# Fitting a nanobody to the strands of an AbrB-family protein

A surface built from β-strands poses a double chemical problem. Exposed backbone groups need well-aligned hydrogen-bond partners, while the neighbouring side chains, some greasy and some charged, need a complementary surface. Our target is a looped-hinge helix DNA-binding domain protein of the AbrB family, from Paenisporosarcina.

Target sequence: MSIEIYTCKDFPATGLLRIPKKFQILLGLQTGRKVDIAYEEKMIFIRKENPKSSHNKRLMSDNGYIKIPKEIIDIANITSEDEYCLYVDEPNKQMVVKI

Starting nanobody: QVQLQESGGGLVQAGGSLTLSCAVSGLKRRLHAMGWFRQAPGKEREFVAAINIIFDRIYYTDSVKGRFTISRDNAKNTVFLQMNSLKPEDTAVYYCAAVSGSRTIVIGSEESYNYWGQGTQVTVSS

This is the structural model for those sequences.
């Protein structure tokens, strides 16, 4: 039986999403380093920085927070009244956040 | 007040079919997942099938794959379990369960489901 684990929360008014430590380890993310952030059809994809990519890049804070780019918030029409759900897509080495 | 109402249980001969349904009412938040669990006499409740509504994925326990089909009415908060090729070992009380609100969800774990129906008996005679 495949086990799927995912987390749902209210979208924070600050736009700061915390990446759980276990996901940081699974994805090879490090605090103080950048992550790539991509957006498509109400999904936000977060992965280890590829310096050659043109994706949005954001620093991950010491506490594991990243700031979702304002342009993504505006395009997706996200507010603090929305929920978001996230899981780790291990085959593609990315975290998926769905609004 | 959130309520889950199962229907469709009953007595059926081995090899037969049944369709269970479960309707959710009173939910004011986004529905994240719905699933079916079952408990046979003298056994622990076990996972049967679930739909992850957020990511549109379906899961089955191995013993029902190919025989059971879970589906959802997109217009309603209603889930169905089509049970084909029923066997005596499928005899159990079948429970509908749902997930909503802020939480970490493990799709096959009953601890993740915060809303439960009363159960409907399925009895498969030989």
């Amino acid at each position: 039986m495949s086990i799927e684990i995912y987390t749902c929360k209210d979208f924070p008014a600050t736009g700061l999403l915390r990446i759980p430590k276990k996901f940081q380890i699974l994805l090879g993310l490090q605090t103080g380093r950048k992550v790539d952030i991509a957006y498509e059809e109400k999904m936000i994809f977060i992965r280890k920085e590829n310096p050659k990519s043109s994706h949005n890049k954001r620093l991950m804070s010491d506490n594991g927070y990243i700031k979702i780019p304002k342009e993504i918030i505006d395009i997706a029409n996200i507010t603090s009244e929305d929920e978001y759900c996230l899981y780790v897509d291990e085959p593609n080495k990315q975290m998926v956040v769905k609004i | 007040q959130v309520q889950l109402q199962e229907s469709g249980g009953g007595l059926v001969q081995a090899g037969g079919s049944l369709t269970l349904s479960c309707a959710v009412s009173g939910l004011k938040r986004r529905l994240h997942a719905m699933g079916w669990f079952r408990q046979a006499p003298g056994k622990e409740r076990e996972f049967v099938a679930a739909i992850n509504i957020i990511f549109d994925r379906i899961y089955y326990t191995d013993s029902v794959k190919g025989r059971f089909t879970i589906s959802r009415d997109n217009a309603k908060n209603t889930v169905f379990l089509q049970m084909n090729s029923l066997k005596p070992e499928d005899t159990a009380v079948y429970y509908c369960a749902a997930v909503s609100g802020s939480r970490t969800i493990v799709i096959g774990s009953e601890e993740s489901y915060n809303y439960w129906g009363q159960g409907t008996q399925v009895t498969v005679s030989s």

Residues are numbered sequentially along each chain, without an antibody numbering scheme. All structures and binding changes here are computed predictions, not experimental observations.

At the start, the binder's CDR3 loop pairs backbone to backbone with target E4, Y6 and C8. CDR2 lies against target Y6, C85, Y87 and K98, and R29 in CDR1 forms salt bridges to target D10 and E83. Each trial mutates the working design, meaning the best so far, and is compared with it.

## Trial 1: R103→S

With R103→S in place, the target is predicted to be engaged worse than by the working design. This CDR3 residue hydrogen-bonds to the backbone of target C8, and serine keeps that bond. The contacts leave the loss unexplained, though arginine's charge may suit the nearby acidic residues. R103 stays.

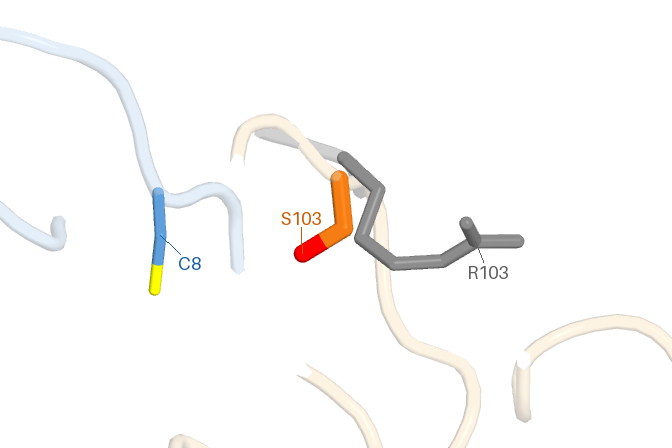
R103→S beside target C8, with the old side chain gray, the new one orange and target residues blue. These views use one predicted model apiece and draw its polar contacts as dashes; the description keeps to bonds found in a majority of the models.

## Trial 2: S102→T

Once S102→T is made, the binder is expected to grip about as tightly as before. In CDR3, serine only grazes target C8, K9 and D10. Threonine, a methyl group larger, rests against target K9, but binder H32 loses its hydrogen bond to target E83. These changes may cancel, and the mutation is not kept.

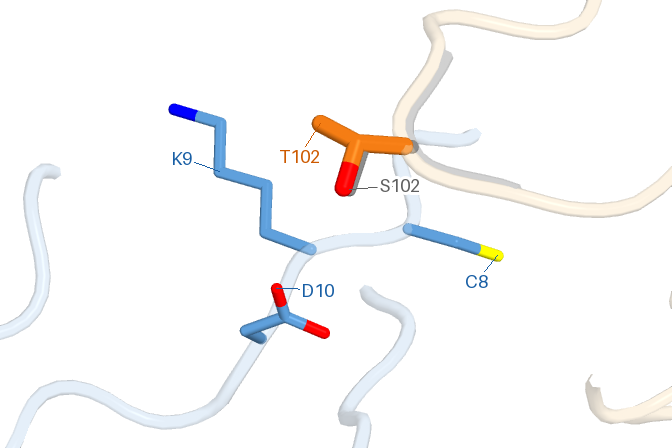
S102→T near target C8, K9 and D10.

## Trial 3: H32→I

Here H32→I is examined, and predicted binding is diminished. Isoleucine preserves this CDR1 position's packing on target C8 but loses the hydrogen bonds to target Y6 and E83. Elsewhere, binder F55 gains packing while binder N52 and V106 lose contacts. The lost polar interactions probably matter, and H32 stays.

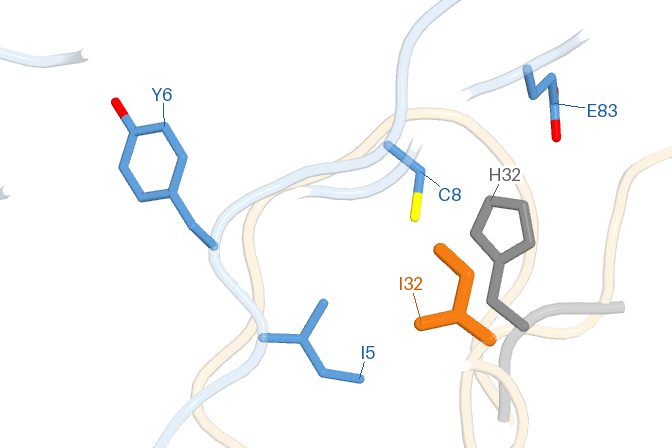
H32→I with target I5, Y6, C8 and E83.

## Trial 4: F55→W + V106→I

The pair F55→W + V106→I gives a modelled binder as tight as the working design. In CDR2, the larger ring keeps target Y6, C85, Y87 and K98 and adds L86. In CDR3, isoleucine lies on target I5 as valine does. Binder H32 loses its bond to target E83, and neither mutation is carried forward.

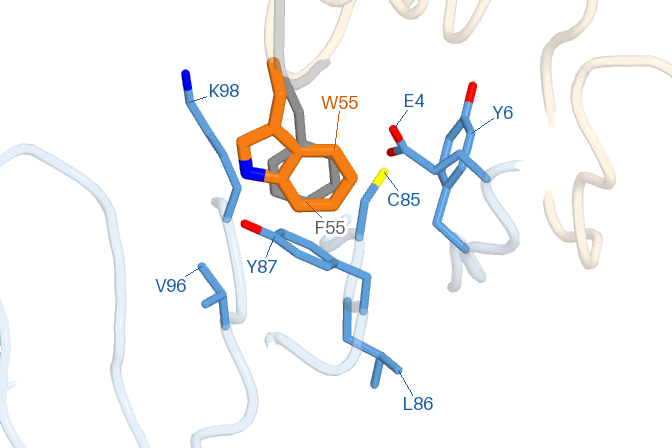
F55→W among target Y6, C85, L86, Y87 and K98.

## Trial 5: R30→M + F55→V + I107→V

With R30→M + F55→V + I107→V, predicted engagement is far worse. No reliable pose emerges, so the new contacts are unknown. R30 in CDR1 only brushes the target, but F55 covers a broad patch and I107 in CDR3 leans on target Y6. Shrinking these side chains plausibly costs packing, though we cannot apportion blame. The set is discarded.

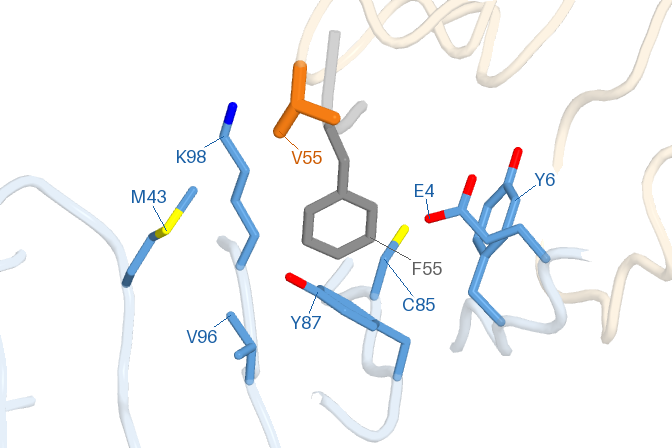
F55→V overlaid on the working design's pose, near target Y6, C85, Y87 and K98.

## Trial 6: R103→L

After R103→L, the computed grip is looser. Leucine barely reaches target Y6 and T7, and the backbone bond to target C8 passes to binder S102. Binder R29 also loses its salt bridges. Since both serine and leucine fall short, arginine's charge or its influence on the loop may be useful, and it stays.

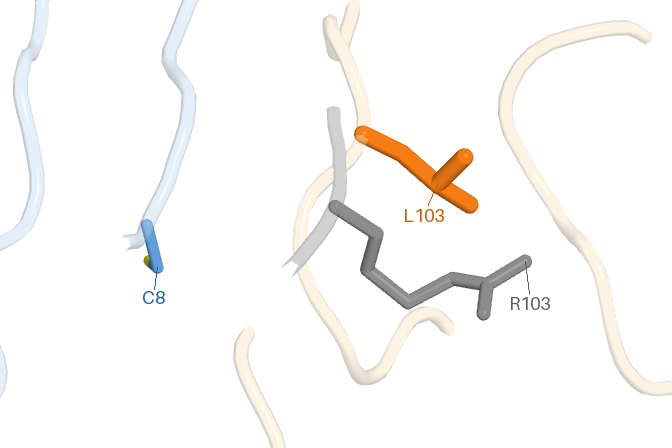
R103→L beside target C8.

## Trial 7: I54→W + S102→P + V106→T

Next comes I54→W + S102→P + V106→T, and predicted binding is enhanced. In CDR2, isoleucine touches target C85 and K98. Tryptophan's broad ring extends the packing to target E83 and Y84 and adds a hydrogen bond to the K98 backbone. P102 remains peripheral, and T106 still rests on target I5.

The contacts point toward tryptophan, but this trial cannot separate the effects. All three mutations enter the working design.

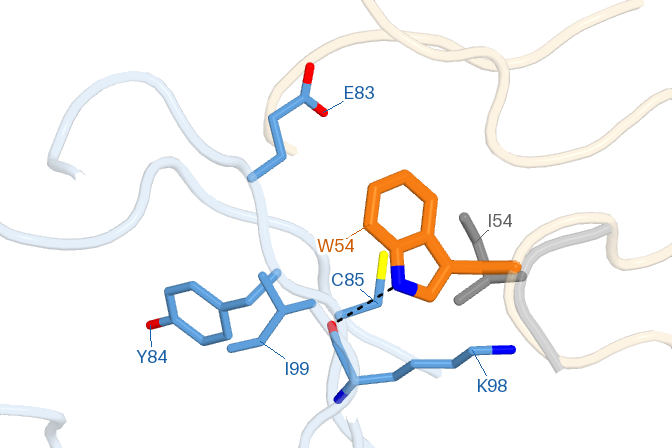
I54→W against target E83, Y84, C85, K98 and I99.

## Trial 8: F55→W + V99→T

The combination F55→W + V99→T yields a tighter predicted binder. W55 covers the same target residues that phenylalanine now does: Y6, C85, L86, Y87 and K98. Binder position 99, in CDR3, makes no lasting contact either way. Binder H32 loses its bond to target E83, and W54 loses its added bond to the target K98 backbone.

The contacts do not explain the gain. F55→W also appears in the neutral trial 4, so its setting or its partner mutation may matter. Both mutations are kept.

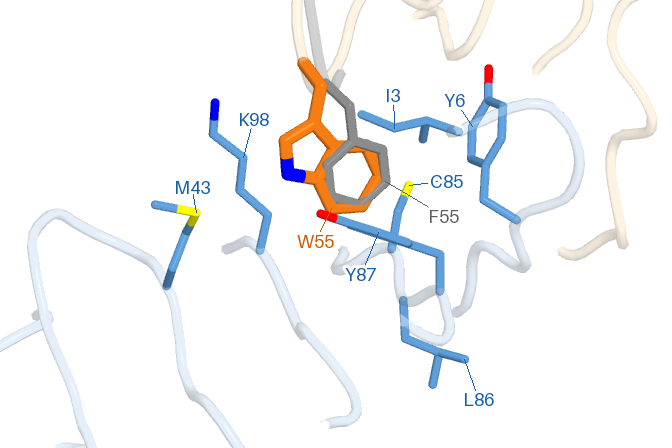
F55→W with target I3, Y6, C85, L86, Y87 and K98.

## Trial 9: W54→I + T106→V

With W54→I + T106→V, the modelled binder engages the target far worse. Isoleucine retains target C85 and K98 but gives up E83, Y84 and I99. Valine touches target I3 as well as I5, and binder H32 and F47 regain contacts. These gains apparently cannot replace the ring's coverage, and both reversions are dropped.

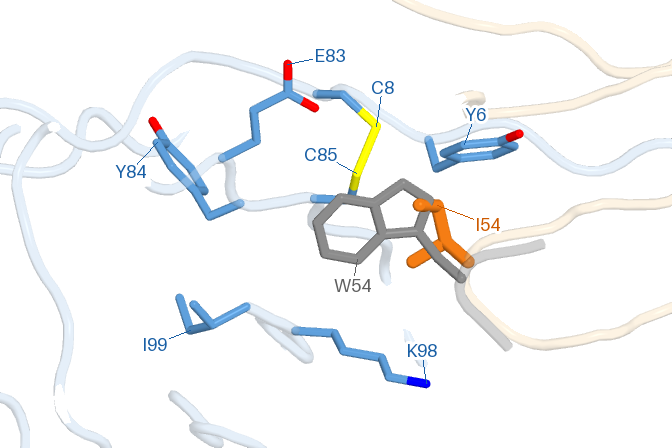
W54→I near target E83, Y84, C85, K98 and I99.

## Trial 10: R30→G + G101→K

Once R30→G + G101→K is made, the expected grip is far looser, with no dependable pose. Binder R30 skims target E83 and I99, and G101 in CDR3 skims target C8 and E83. Lysine may not fit where glycine sits, or a new glycine may loosen CDR1. Neither is kept.

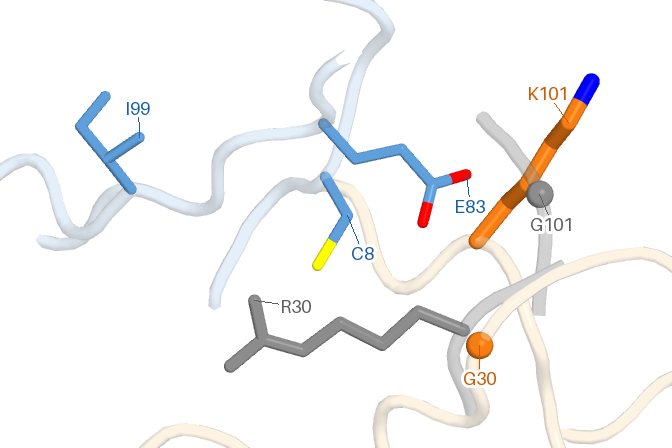
G101→K and R30→G overlaid on the working design's pose, near target C8, E83 and I99.

## Trial 11: G101→S + T106→Y

Here we examine G101→S + T106→Y, which greatly diminishes predicted binding and leaves the pose uncertain. Even serine could disturb a turn that relies on glycine's flexibility, while tyrosine may be too bulky for threonine's place against target I5. The working design is unchanged.

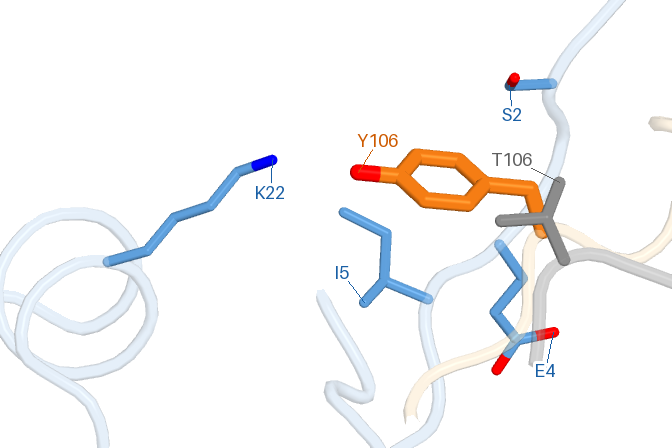
T106→Y near target S2, E4, I5 and K22.

## Trial 12: A33→Y + I105→T + I107→L

The set A33→Y + I105→T + I107→L gives a far looser predicted binder that cannot be placed with confidence. In the working design, I105 and I107 pair with the backbone of target Y6 and E4, respectively. Threonine offers less hydrophobic surface to target Y6, and leucine lacks the β-branching that favors strands. Tyrosine may also crowd the spot where A33, in CDR1, grazes target Y6. None is retained.

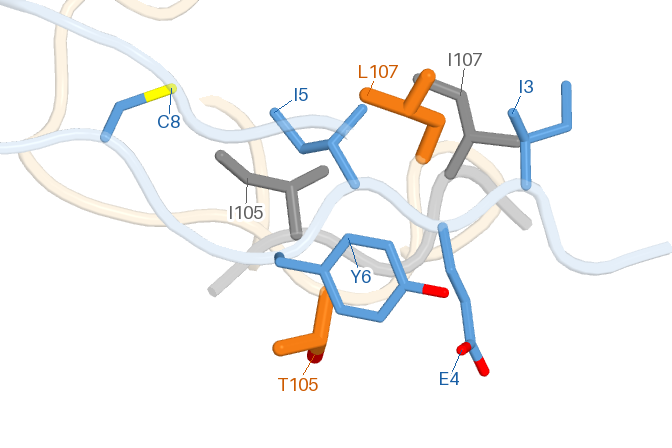
I105→T and I107→L along target I3, E4, I5, Y6 and C8.

## Trial 13: Y59→M + I105→M

With Y59→M + I105→M, predicted engagement is far worse, and no trustworthy pose results. Y59 in CDR2 packs against target I3 and E4, and I105 against target Y6. Methionine is hydrophobic but flexible, so it may replace neither a flat ring nor a branched strand residue. Both originals stay.

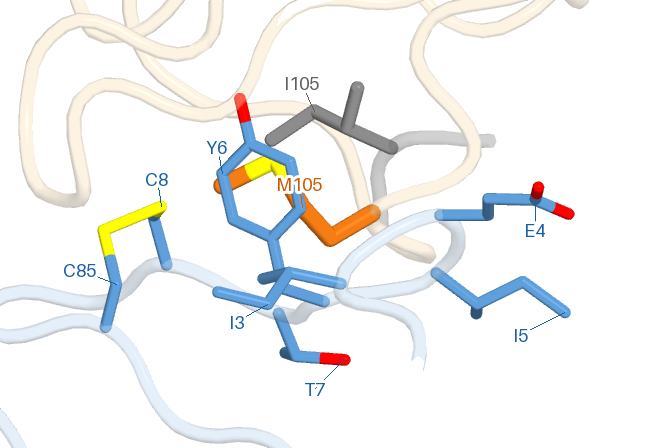
I105→M overlaid on the working design's pose, near target I5, Y6, T7 and C8.

## Trial 14: W54→I

After W54→I alone, the computed grip is far looser. As in trial 9, contacts with target C85 and K98 survive while packing on E83, Y84 and I99 disappears. This isolates position 54 and suggests that the ring's breadth is what counts. W54 stays.

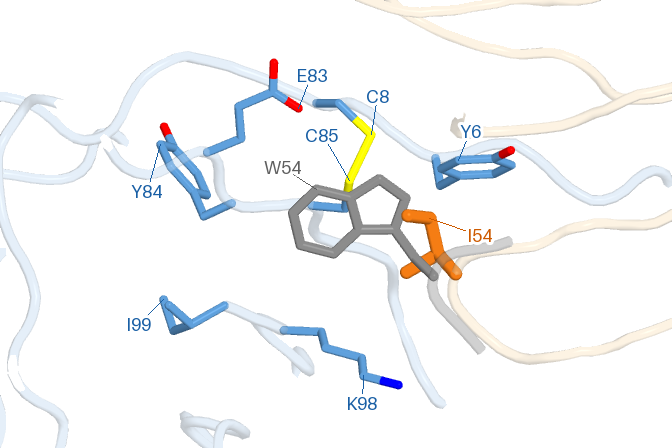
W54→I with target Y6, C8, E83, Y84, C85, K98 and I99.

## Trial 15: Y59→E + T104→D + I105→E

Now Y59→E + T104→D + I105→E is examined, and predicted binding is greatly diminished, with no credible pose. The original side chains pack on target I3, E4 and Y6 and, through T104 in CDR3, hydrogen-bond to target T7. Carboxylates are costly to bury and may be repelled by target E4. The set is rejected.

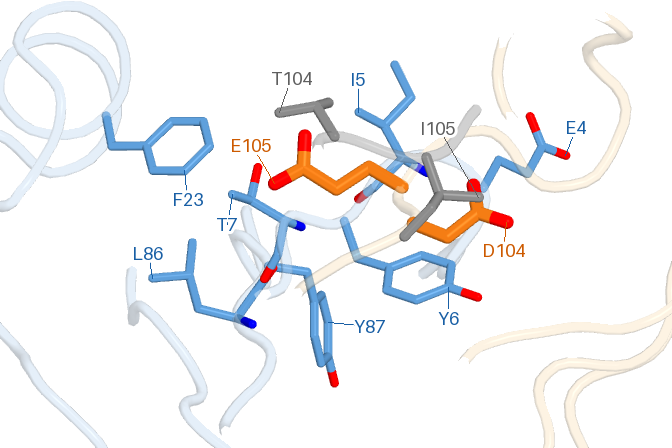
I105→E and T104→D overlaid on the working design's pose, near target E4, I5, Y6 and T7.

## Trial 16: W55→D + R57→S + T106→M

The set W55→D + R57→S + T106→M makes a far looser modelled binder, whose pose is unresolved. Aspartate puts a small, charged group where tryptophan covers target Y6, C85 and Y87, a likely mismatch. R57 in CDR2 has no persistent contact to lose at this stage, and methionine removes the branching beside target I5. None is adopted.

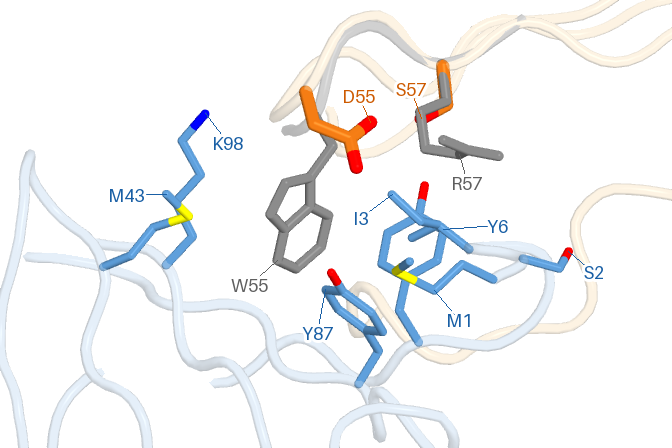
W55→D and R57→S overlaid on the working design's pose, near target I3, Y6, Y87 and K98.

## Trial 17: T106→I

With T106→I in place, the target is predicted to be engaged better. Both residues pack on target I5, and neighbouring binder I107 now regains its packing on target Y6. Isoleucine keeps the β-branch while replacing a hydroxyl with hydrocarbon, which probably suits its nonpolar partner. The mutation is kept.

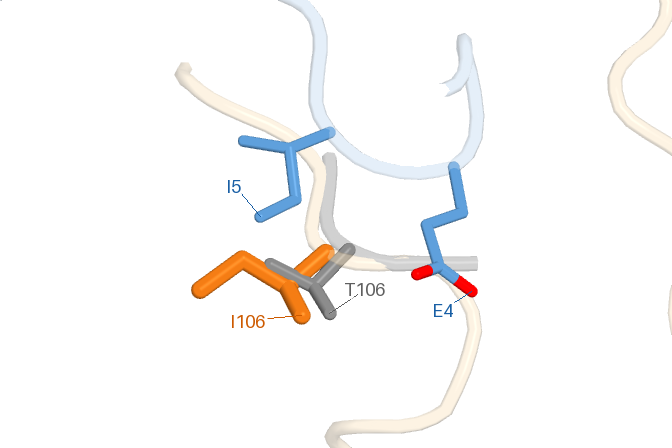
T106→I beside target E4 and I5.

## What this target wants

The best design overall carries I54→W + F55→W + V99→T + S102→P + V106→I. It is predicted to bind far better than the starting nanobody, with a confidently modelled interface.

Final nanobody: QVQLQESGGGLVQAGGSLTLSCAVSGLKRRLHAMGWFRQAPGKEREFVAAINIWWDRIYYTDSVKGRFTISRDNAKNTVFLQMNSLKPEDTAVYYCAATSGPRTIIIGSEESYNYWGQGTQVTVSS

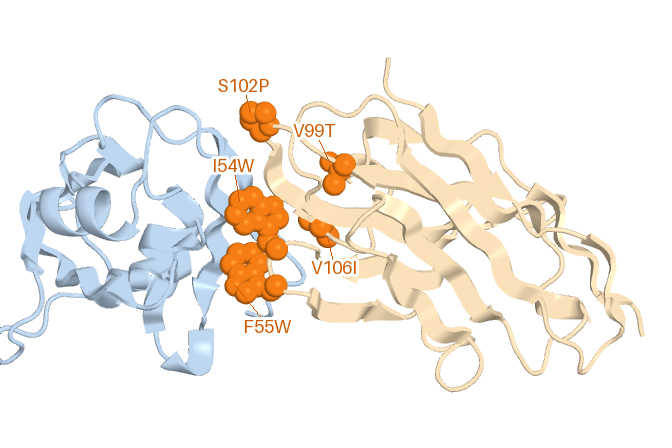
The final complex, with the target pale blue, the binder pale orange and the side chains that differ from the start as orange spheres.

The predictions favor broad aromatic side chains in CDR2. Binder W54, spanning target E83, Y84, C85, K98 and I99, has the clearest support. W55 covers the adjoining patch around target Y6 and Y87, although its own benefit is never isolated, and nor is that of T99 or P102.

They also favor a CDR3 that pairs with the target backbone through R103, I105 and I107, with T104 hydrogen-bonding to target T7. Branched hydrophobic residues suit positions 105 to 107, and isoleucine outperforms threonine against target I5. Around this core, the favored design keeps R29 for its salt bridges, H32 against target Y6 and C8, and N52 and Y59 for hydrogen bonds to the target backbone.

The predictions argue directly against isoleucine at binder positions 32 and 54, and against serine or leucine at 103. More tentatively, because the evidence comes from combined mutations, they discourage shrinking position 55, replacing G101 or I105, and placing acidic side chains along the paired strand.